A glutamate set among leucines and lysines on a helical face marks this site on uL18, a protein of the bacterial large ribosomal subunit. The binder is a nanobody, and residues are numbered sequentially along each chain shown, not by an antibody scheme. All structures and changes in binding described here are computed predictions rather than observations.

Target sequence: MKVLLRSKRSRAKTKGSASRPRLSVFRSNRFVYTQIIDDEKGVTLVSANEKELKLEGKAVEKAKELGLLIAKKAKAAKISAIVFDRGSYKYHGRVKQIAEGAREGGLKF

Starting nanobody: QLQLVESGGGLVQAGGSMRLSCAASRNIGDDIVGWHRQAPGKQRELVAKIFGSATYYADSVKGRFTISRDNTKNTVYLQMNSLKVEDTAVYYCAALDTYSGKLYWGQGTQVTVSS

Co-folded model of the target and the binder:
């Protein structure tokens, strides 16, 4: 099936390094979060989750805001280029919104 | 250390318009900035917020209120159109520092909508 083959092909190509670490998206039971990972060292360099987007203590489930947040954290850690990893093949448009926010926040990919 | 100063409030007739300003003491381009309001006898509620180009509006104000920012002036605006008596409240600017997680508040500006 085209969807399955495309998904497997995407995962096979997605590898991060110290110079271009991997921006990965995870969905937990209660929220979505992102990580930027150096796959060569097996370490997470920065991370962000939806709970950090609260104002007055309420979480805001905006995928673009999450993308902006991870990009701002990456900038503070002197990361400018990444490889984007979709992580999940459940398409709700949220993966695209995270990528748009990450690009707006200054990440190149 | 961030100071926020709201301005632009006052008395306005129902159906009218008003623009609130929130001037920040530093660049707030990396902050999540929100407008909140507190009507008499009610809890403070988030009305609108902005982070980069991402915006949020409470259902009660969608289509009537617009949040925007001018990063060259370190200022966030709330344009309020088609005002209703129910919009009467003290409006507060808040900024969340995304690096520290610290939340800063202004002192508020009164908006009174008369019928």
């Amino acid at each position: 099936m085209k969807v399955l083959l495309r998904s497997k092909r995407s995962r096979a190509k997605t590898k991060g390094s110290a110079s271009r670490p991997r921006l990965s998206v995870f969905r937990s039971n209660r929220f979505v979060y992102t990580q930027i990972i150096d796959d060569e060292k097996g370490v997470t360099l920065v991370s962000a989750n939806e709970k950090e987007l609260k104002l007055e203590g309420k979480a805001v489930e905006k995928a673009k805001e999450l993308g902006l947040l991870i990009a701002k954290k990456a900038k503070a850690a002197k990361i400018s280029a990444i490889v984007f990893d979709r992580g999940s093949y459940k398409y709700h448009g949220r993966v695209k919104q995270i990528a748009e926010g990450a690009r707006e926040g200054g990440l190149k990919f | 250390q961030l100071q926020l100063v709201e301005s632009g409030g006052g008395l306005v007739q129902a159906g009218g318009s008003m623009r609130l300003s929130c001037a920040a003491s530093r660049n707030i381009g990396d902050d999540i900035v929100g407008w909140h309001r507190q009507a008499p006898g009610k809890q403070r509620e988030l009305v609108a917020k902005i982070f980069g180009s991402a915006t949020y509006y409470a259902d009660s104000v969608k289509g009537r209120f617009t949040i925007s920012r001018d990063n060259t002036k370190n200022t966030v605006y709330l344009q309020m159109n088609s005002l209703k008596v129910e919009d009467t409240a003290v409006y507060y600017c808040a900024a969340l520092d995304t690096y520290s997680g610290k939340l800063y508040w202004g002192q508020g500006t009164q908006v009174t909508v008369s019928s």

In the starting model, binder K49 in CDR2 forms a salt bridge with that glutamate, target E65, while binder F51 lies across target E65, L68 and L69. Binder S53 hydrogen-bonds to target K64 and E104. From CDR1, D30 pairs with target K72 and I32 meets target L53; from CDR3, L96 and T98 rest against target K54 and L69, respectively. Each mutant is made from, and compared with, the best design so far, called the parent.

## Mutant 1: D30R

The predicted effect of D30R is to weaken binding greatly. The parent's aspartate forms a salt bridge with target K72, whereas the mutant cannot be placed reliably on the target. Arginine probably turns an attraction between opposite charges into a repulsion, and the parent stays.

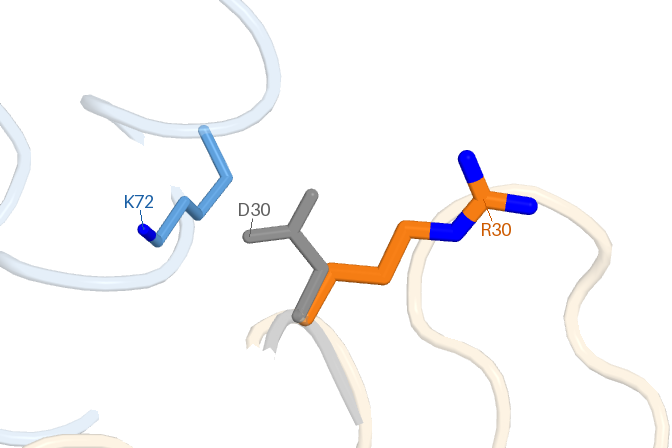
D30R is overlaid on the parent's pose beside target K72, with the old side chain gray, the new one orange and the target blue. In every panel, a dashed line is a polar contact in that particular model; some don't hold up in repeat predictions, and the text doesn't count them.

## Mutant 2: A54V and L103F

The nanobody with A54V and L103F is a much weaker predicted binder than the parent. Binder A54 sits against target K64, and L103 in CDR3 only grazes target L55. Both replacements add bulk and may crowd the interface, but the mutant has no dependable pose and their effects cannot be separated. Neither is kept.

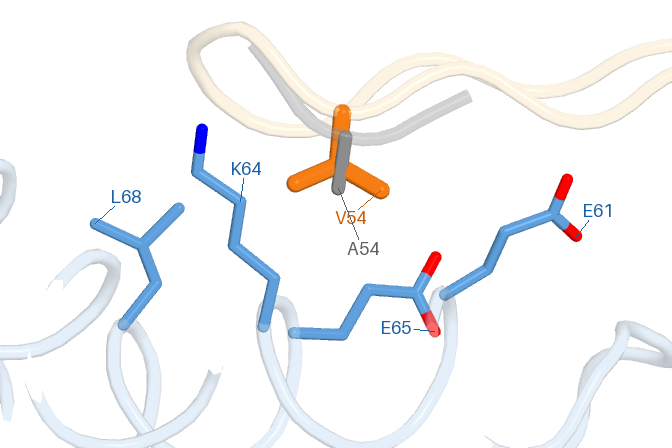
A54V is shown with target E61, K64, E65 and L68.

## Mutant 3: K49M and F51V

With K49M and F51V in place, the binder is expected to fall far short of the parent. Methionine lacks the charge that pairs binder K49 with target E65, and valine offers target L68 and L69 less surface than a phenyl ring. Either loss could explain why the modelled complex becomes uncertain, and both changes are dropped.

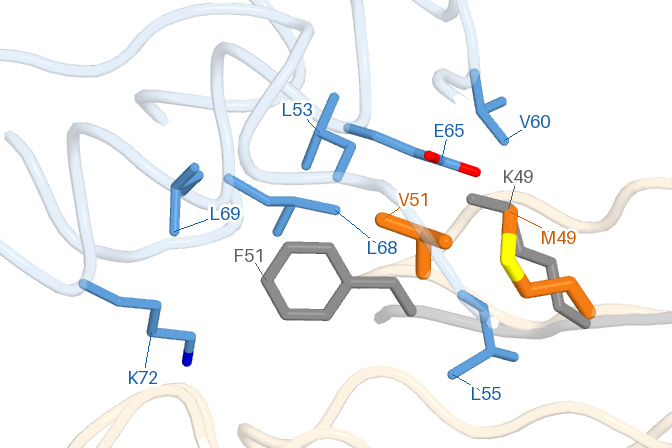
K49M and F51V are overlaid on the parent's pose among target L55, E65, L68 and L69.

## Mutant 4: F51Y and T98V

Together, F51Y and T98V strengthen predicted binding. Tyrosine keeps the ring's contacts with target E65, L68 and L69 and adds target L53, while binder Y56 gains a contact with target V60. Valine meets target L69 as threonine does, and its methyl group may suit that leucine better than a hydroxyl. Neither change can be credited alone, and the double mutant becomes the parent.

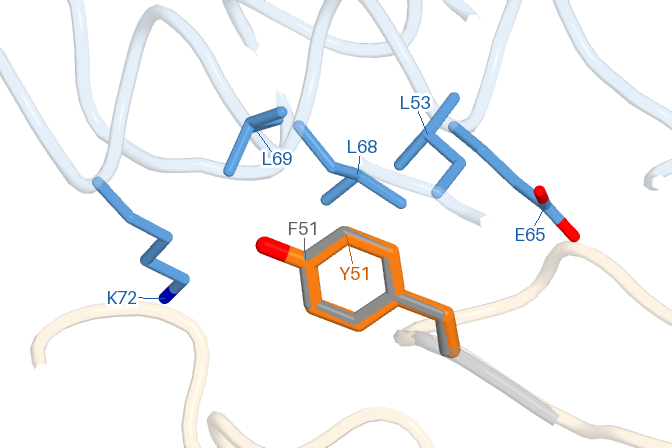
F51Y is shown with target L53, E65, L68, L69 and K72.

## Mutant 5: Y51R

The Y51R mutant is a far weaker binder than the parent in the prediction. The tyrosine ring covers target L53, E65, L68 and L69, but arginine yields no reliable placement. Although it could in principle pair with the glutamate, its flexible, charged side chain probably suits the leucines poorly. The parent is unchanged.

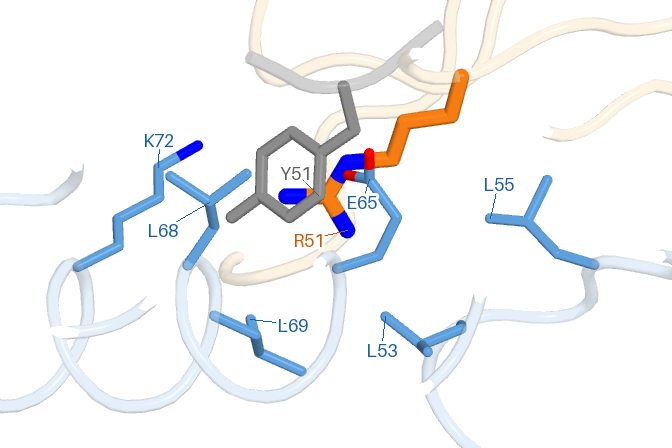
Y51R is shown with target L53, E65, L68 and L69.

## Mutant 6: K49S and A54S

Carrying K49S and A54S, the binder is predicted to underperform the parent severely. In this parent, K49 pairs with target E65, lies along target L55 and hydrogen-bonds to the backbone of target L53, while A54 touches target K64. Serine at binder position 49 is probably too short to replace lysine and lacks its charge, though the mutant's uncertain structure cannot show which change is responsible. The pair is set aside.

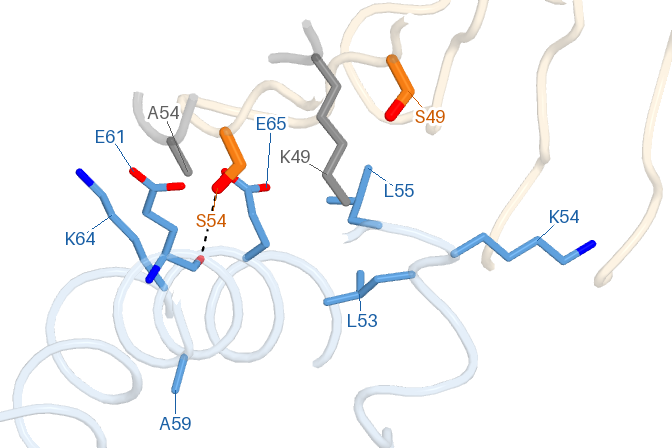
K49S and A54S are shown with target L53, L55, K64 and E65.

## Mutant 7: I32T and A54E

I32T with A54E sharply weakens computed binding. The parent's I32 lies against target L53 and L55, and its A54 against target K64; the mutant's contacts cannot be assigned. Threonine may give up nonpolar packing, while glutamate brings bulk and negative charge near target E65. Neither is carried forward.

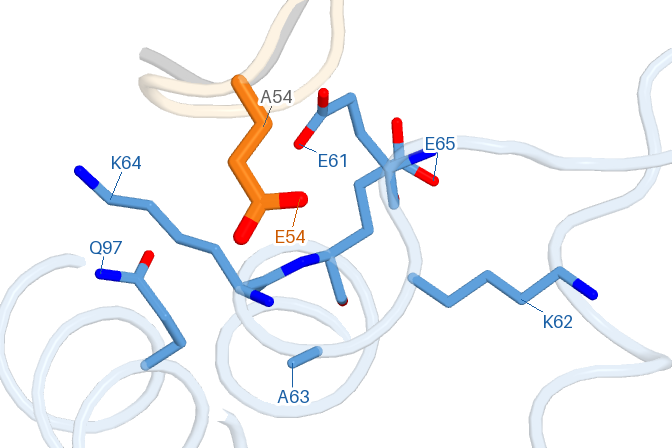
A54E is overlaid on the parent's pose near target E61, K62, K64 and E65.

## Mutant 8: D30E and Y51M

The binder bearing D30E and Y51M is modelled as much weaker than the parent, which is retained. No trustworthy pose emerges. Glutamate keeps the charge facing target K72 but lengthens the side chain, and methionine removes the flat ring from target L53, L68 and L69. Shape may matter at either position.

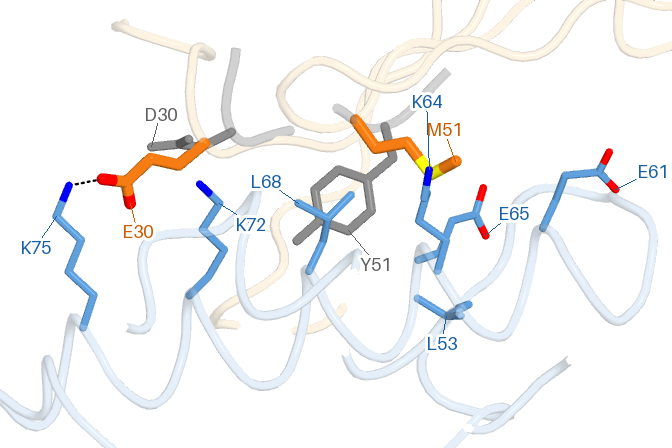
D30E and Y51M are shown with target L53, E65, L68, K72 and K75.

## Mutant 9: A54S and G101Q

With A54S and G101Q in place, the binder is predicted to outperform the parent. Where alanine touches target K64, serine instead meets target E65 and hydrogen-bonds to it. In CDR3, glycine has no steady partner, whereas glutamine rests on target E52 and hydrogen-bonds to its backbone. These gains appear to outweigh a lost hydrogen bond from binder K49 to the backbone of target L53.

This mutant becomes the parent. Its tolerance of A54S points to K49S as the likelier liability in mutant 6.

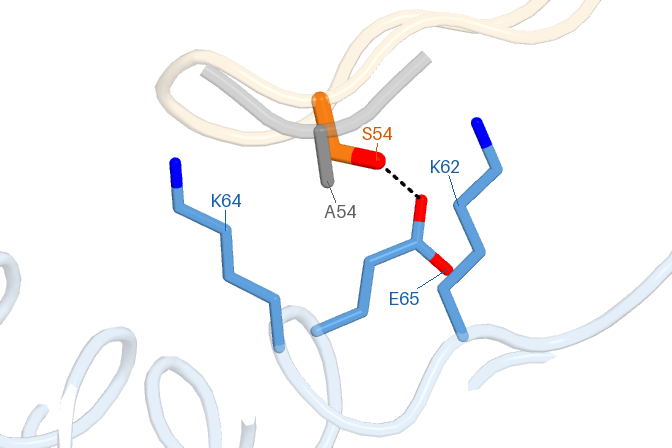
A54S is shown with target K62, K64 and E65.

## Mutant 10: G52R and S53R

The expected effect of G52R and S53R is a large loss of binding. Binder G52 just brushes target L68 and E104, while binder S53 hydrogen-bonds to target K64 and E104, engaging the latter through its backbone too. The mutant cannot be positioned with confidence, perhaps because two long, positive side chains crowd this turn and repel target K64. Both are discarded.

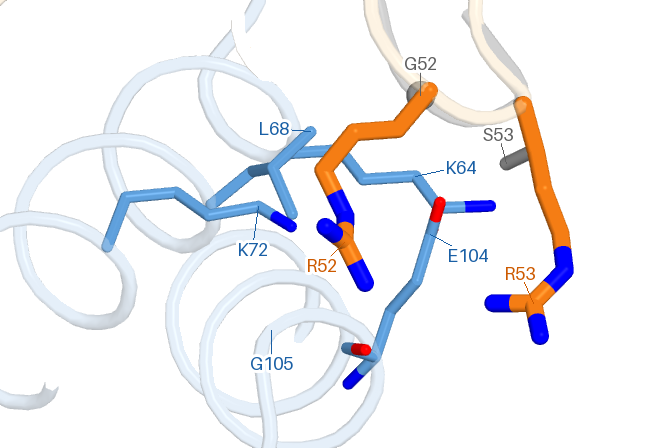
G52R and S53R are overlaid on the parent's pose near target K64, L68, K72 and E104.

## Mutant 11: T55I

The T55I mutant is a weaker predicted binder than the parent. Threonine's backbone hydrogen-bonds to target K62, whereas isoleucine only skims target E61, and the pose shifts. Binder H36 loses its hold on target L55 and E56, and binder R44 its salt bridge with target E56. New contacts from binder L46 and K49 to target E56, and from binder Y56 to target G57, apparently fail to compensate. Threonine stays.

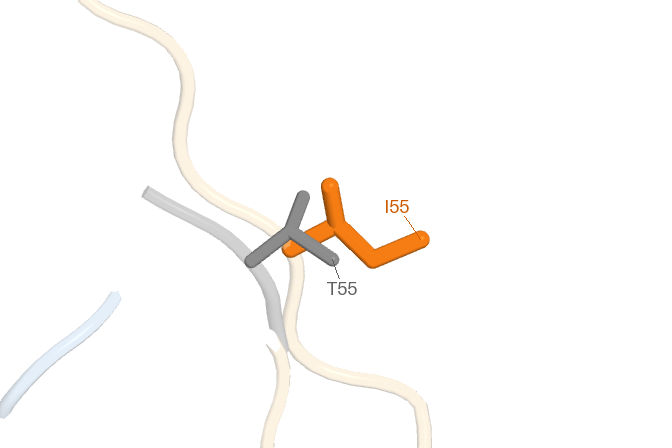
T55I is shown with no target residue near enough to be drawn.

## Mutant 12: K49N and S54I

With K49N and S54I, the binder falls far below the parent in computed binding and has no reliable pose. Both original residues engage target E65, lysine by a salt bridge and serine by a hydrogen bond. Asparagine is short and neutral and isoleucine has no hydroxyl, so the glutamate plausibly loses both partners. The parent stands.

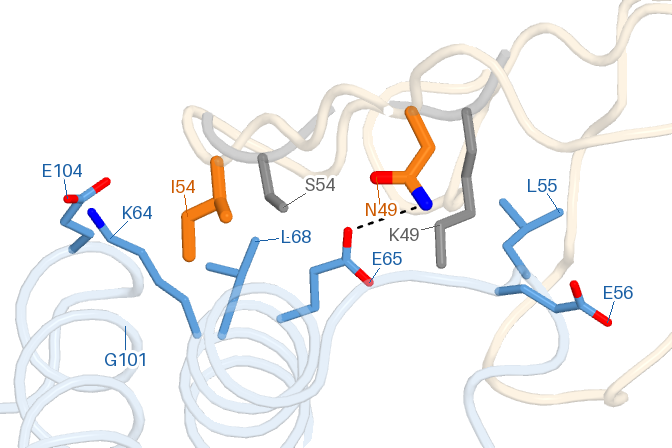
K49N and S54I are shown with target L55, E56, K64, E65 and L68.

## Mutant 13: D30Q

D30Q weakens predicted binding and is not kept. The salt bridge to target K72 gives way to a hydrogen bond from the neutral amide. Taken with the larger penalty for D30R, this suggests that the lysine favors a negative partner over a neutral one, and a neutral over a positive one.

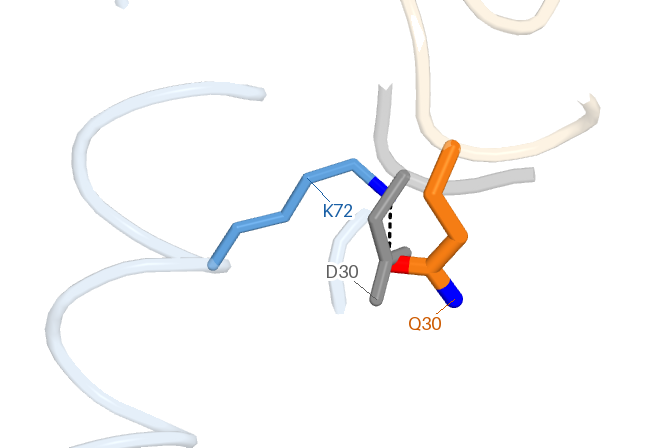
D30Q is shown with target K72.

## Mutant 14: Y51W

The nanobody with Y51W is expected to bind far more weakly than the parent. Tryptophan keeps target E65, L68 and L69 but exchanges target L53 for K72, and the pose shifts. Binder K49, Y56 and D59 gain contacts with target E65, E61 and K58, respectively, while the framework grip of H36 and R44 on target L55 and E56 is lost. The larger ring seems to fit only by displacing the nanobody, and it is rejected.

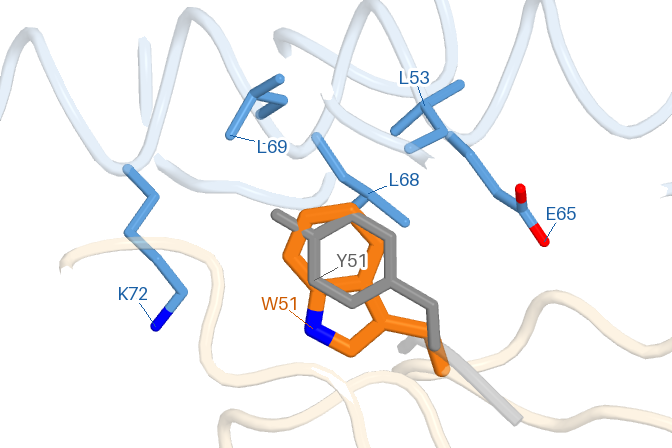
Y51W is shown with target L53, E65, L68, L69 and K72.

## Mutant 15: Y51F and Y99V

With Y51F and Y99V in place, the binder roughly matches the parent in predicted binding. Phenylalanine retains tyrosine's contacts and adds target K72, and binder D30 gains a salt bridge with target K75. In CDR3, Y99 lies against target K72 and A76, but valine reaches only the alanine. Gains and losses may cancel, and the parent remains.

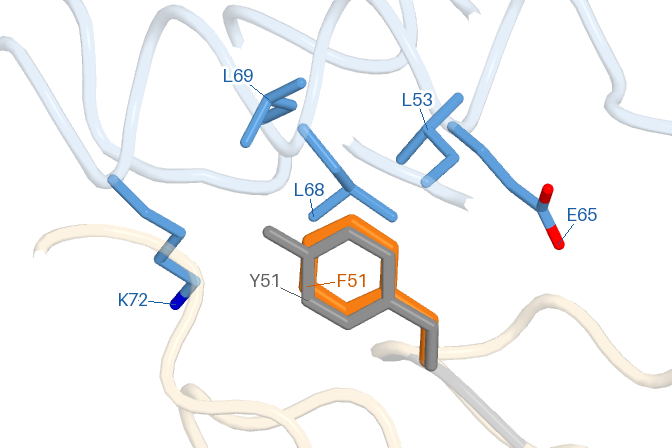
Y51F is shown with target L53, E65, L68, L69 and K72.

## Mutant 16: Y51F

On its own, Y51F strengthens predicted binding and is carried forward. The ring again keeps target L53, E65, L68 and L69 and adds K72, perhaps settling better on this largely nonpolar patch without a hydroxyl. Comparison with mutant 15 indicates that Y99V carries a cost. The result also suggests that T98V drives the gain in mutant 4, although the backgrounds differ.

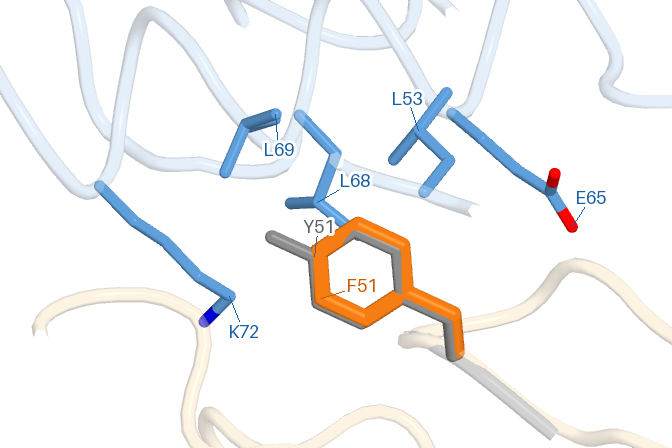
Y51F is shown among target L53, E65, L68, L69 and K72.

## The preferred design and its interface

Mutant 16 is the best design overall and is predicted to bind far better than the start, from which it differs by A54S, T98V and G101Q.

Final nanobody: QLQLVESGGGLVQAGGSMRLSCAASRNIGDDIVGWHRQAPGKQRELVAKIFGSSTYYADSVKGRFTISRDNTKNTVYLQMNSLKVEDTAVYYCAALDVYSQKLYWGQGTQVTVSS

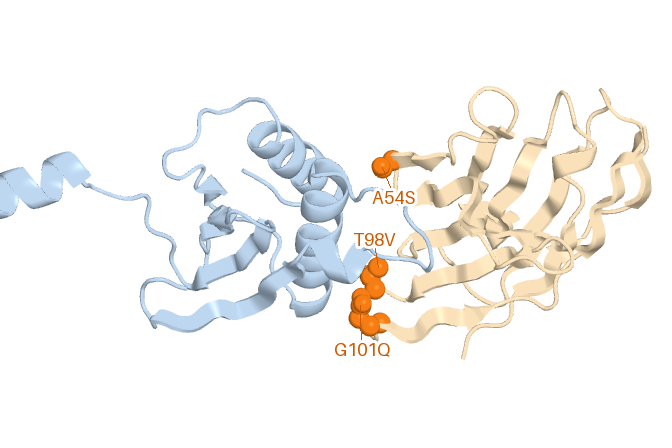
The final complex is shown with the target pale blue, the binder pale orange and the side chains that differ from the start as orange spheres.

The predictions favor a binder that covers target L53, L68 and L69 with a single aromatic ring at position 51, preferably phenylalanine, with nonpolar I32 and V98 alongside. Around this core they favor matched charges: binder D30 with target K72, binder K49 with target E65, and framework R44 with target E56, whose backbone binder H36 also engages. Small hydroxyl side chains at binder positions 53 and 54 supply hydrogen bonds to target K64, E104 and E65, and the backbone of binder T55 holds target K62. In CDR3, Y99 covers target K72 and A76 and Q101 reaches target E52, although the benefits of binder S54, V98 and Q101 are each seen only in paired changes.

The predictions disfavor a neutral or positive residue at binder position 30, arginine or tryptophan at 51, and isoleucine at 55. With less certainty, because the changes come in pairs, they also argue against removing the lysine at 49 or adding bulky side chains at 52 to 54.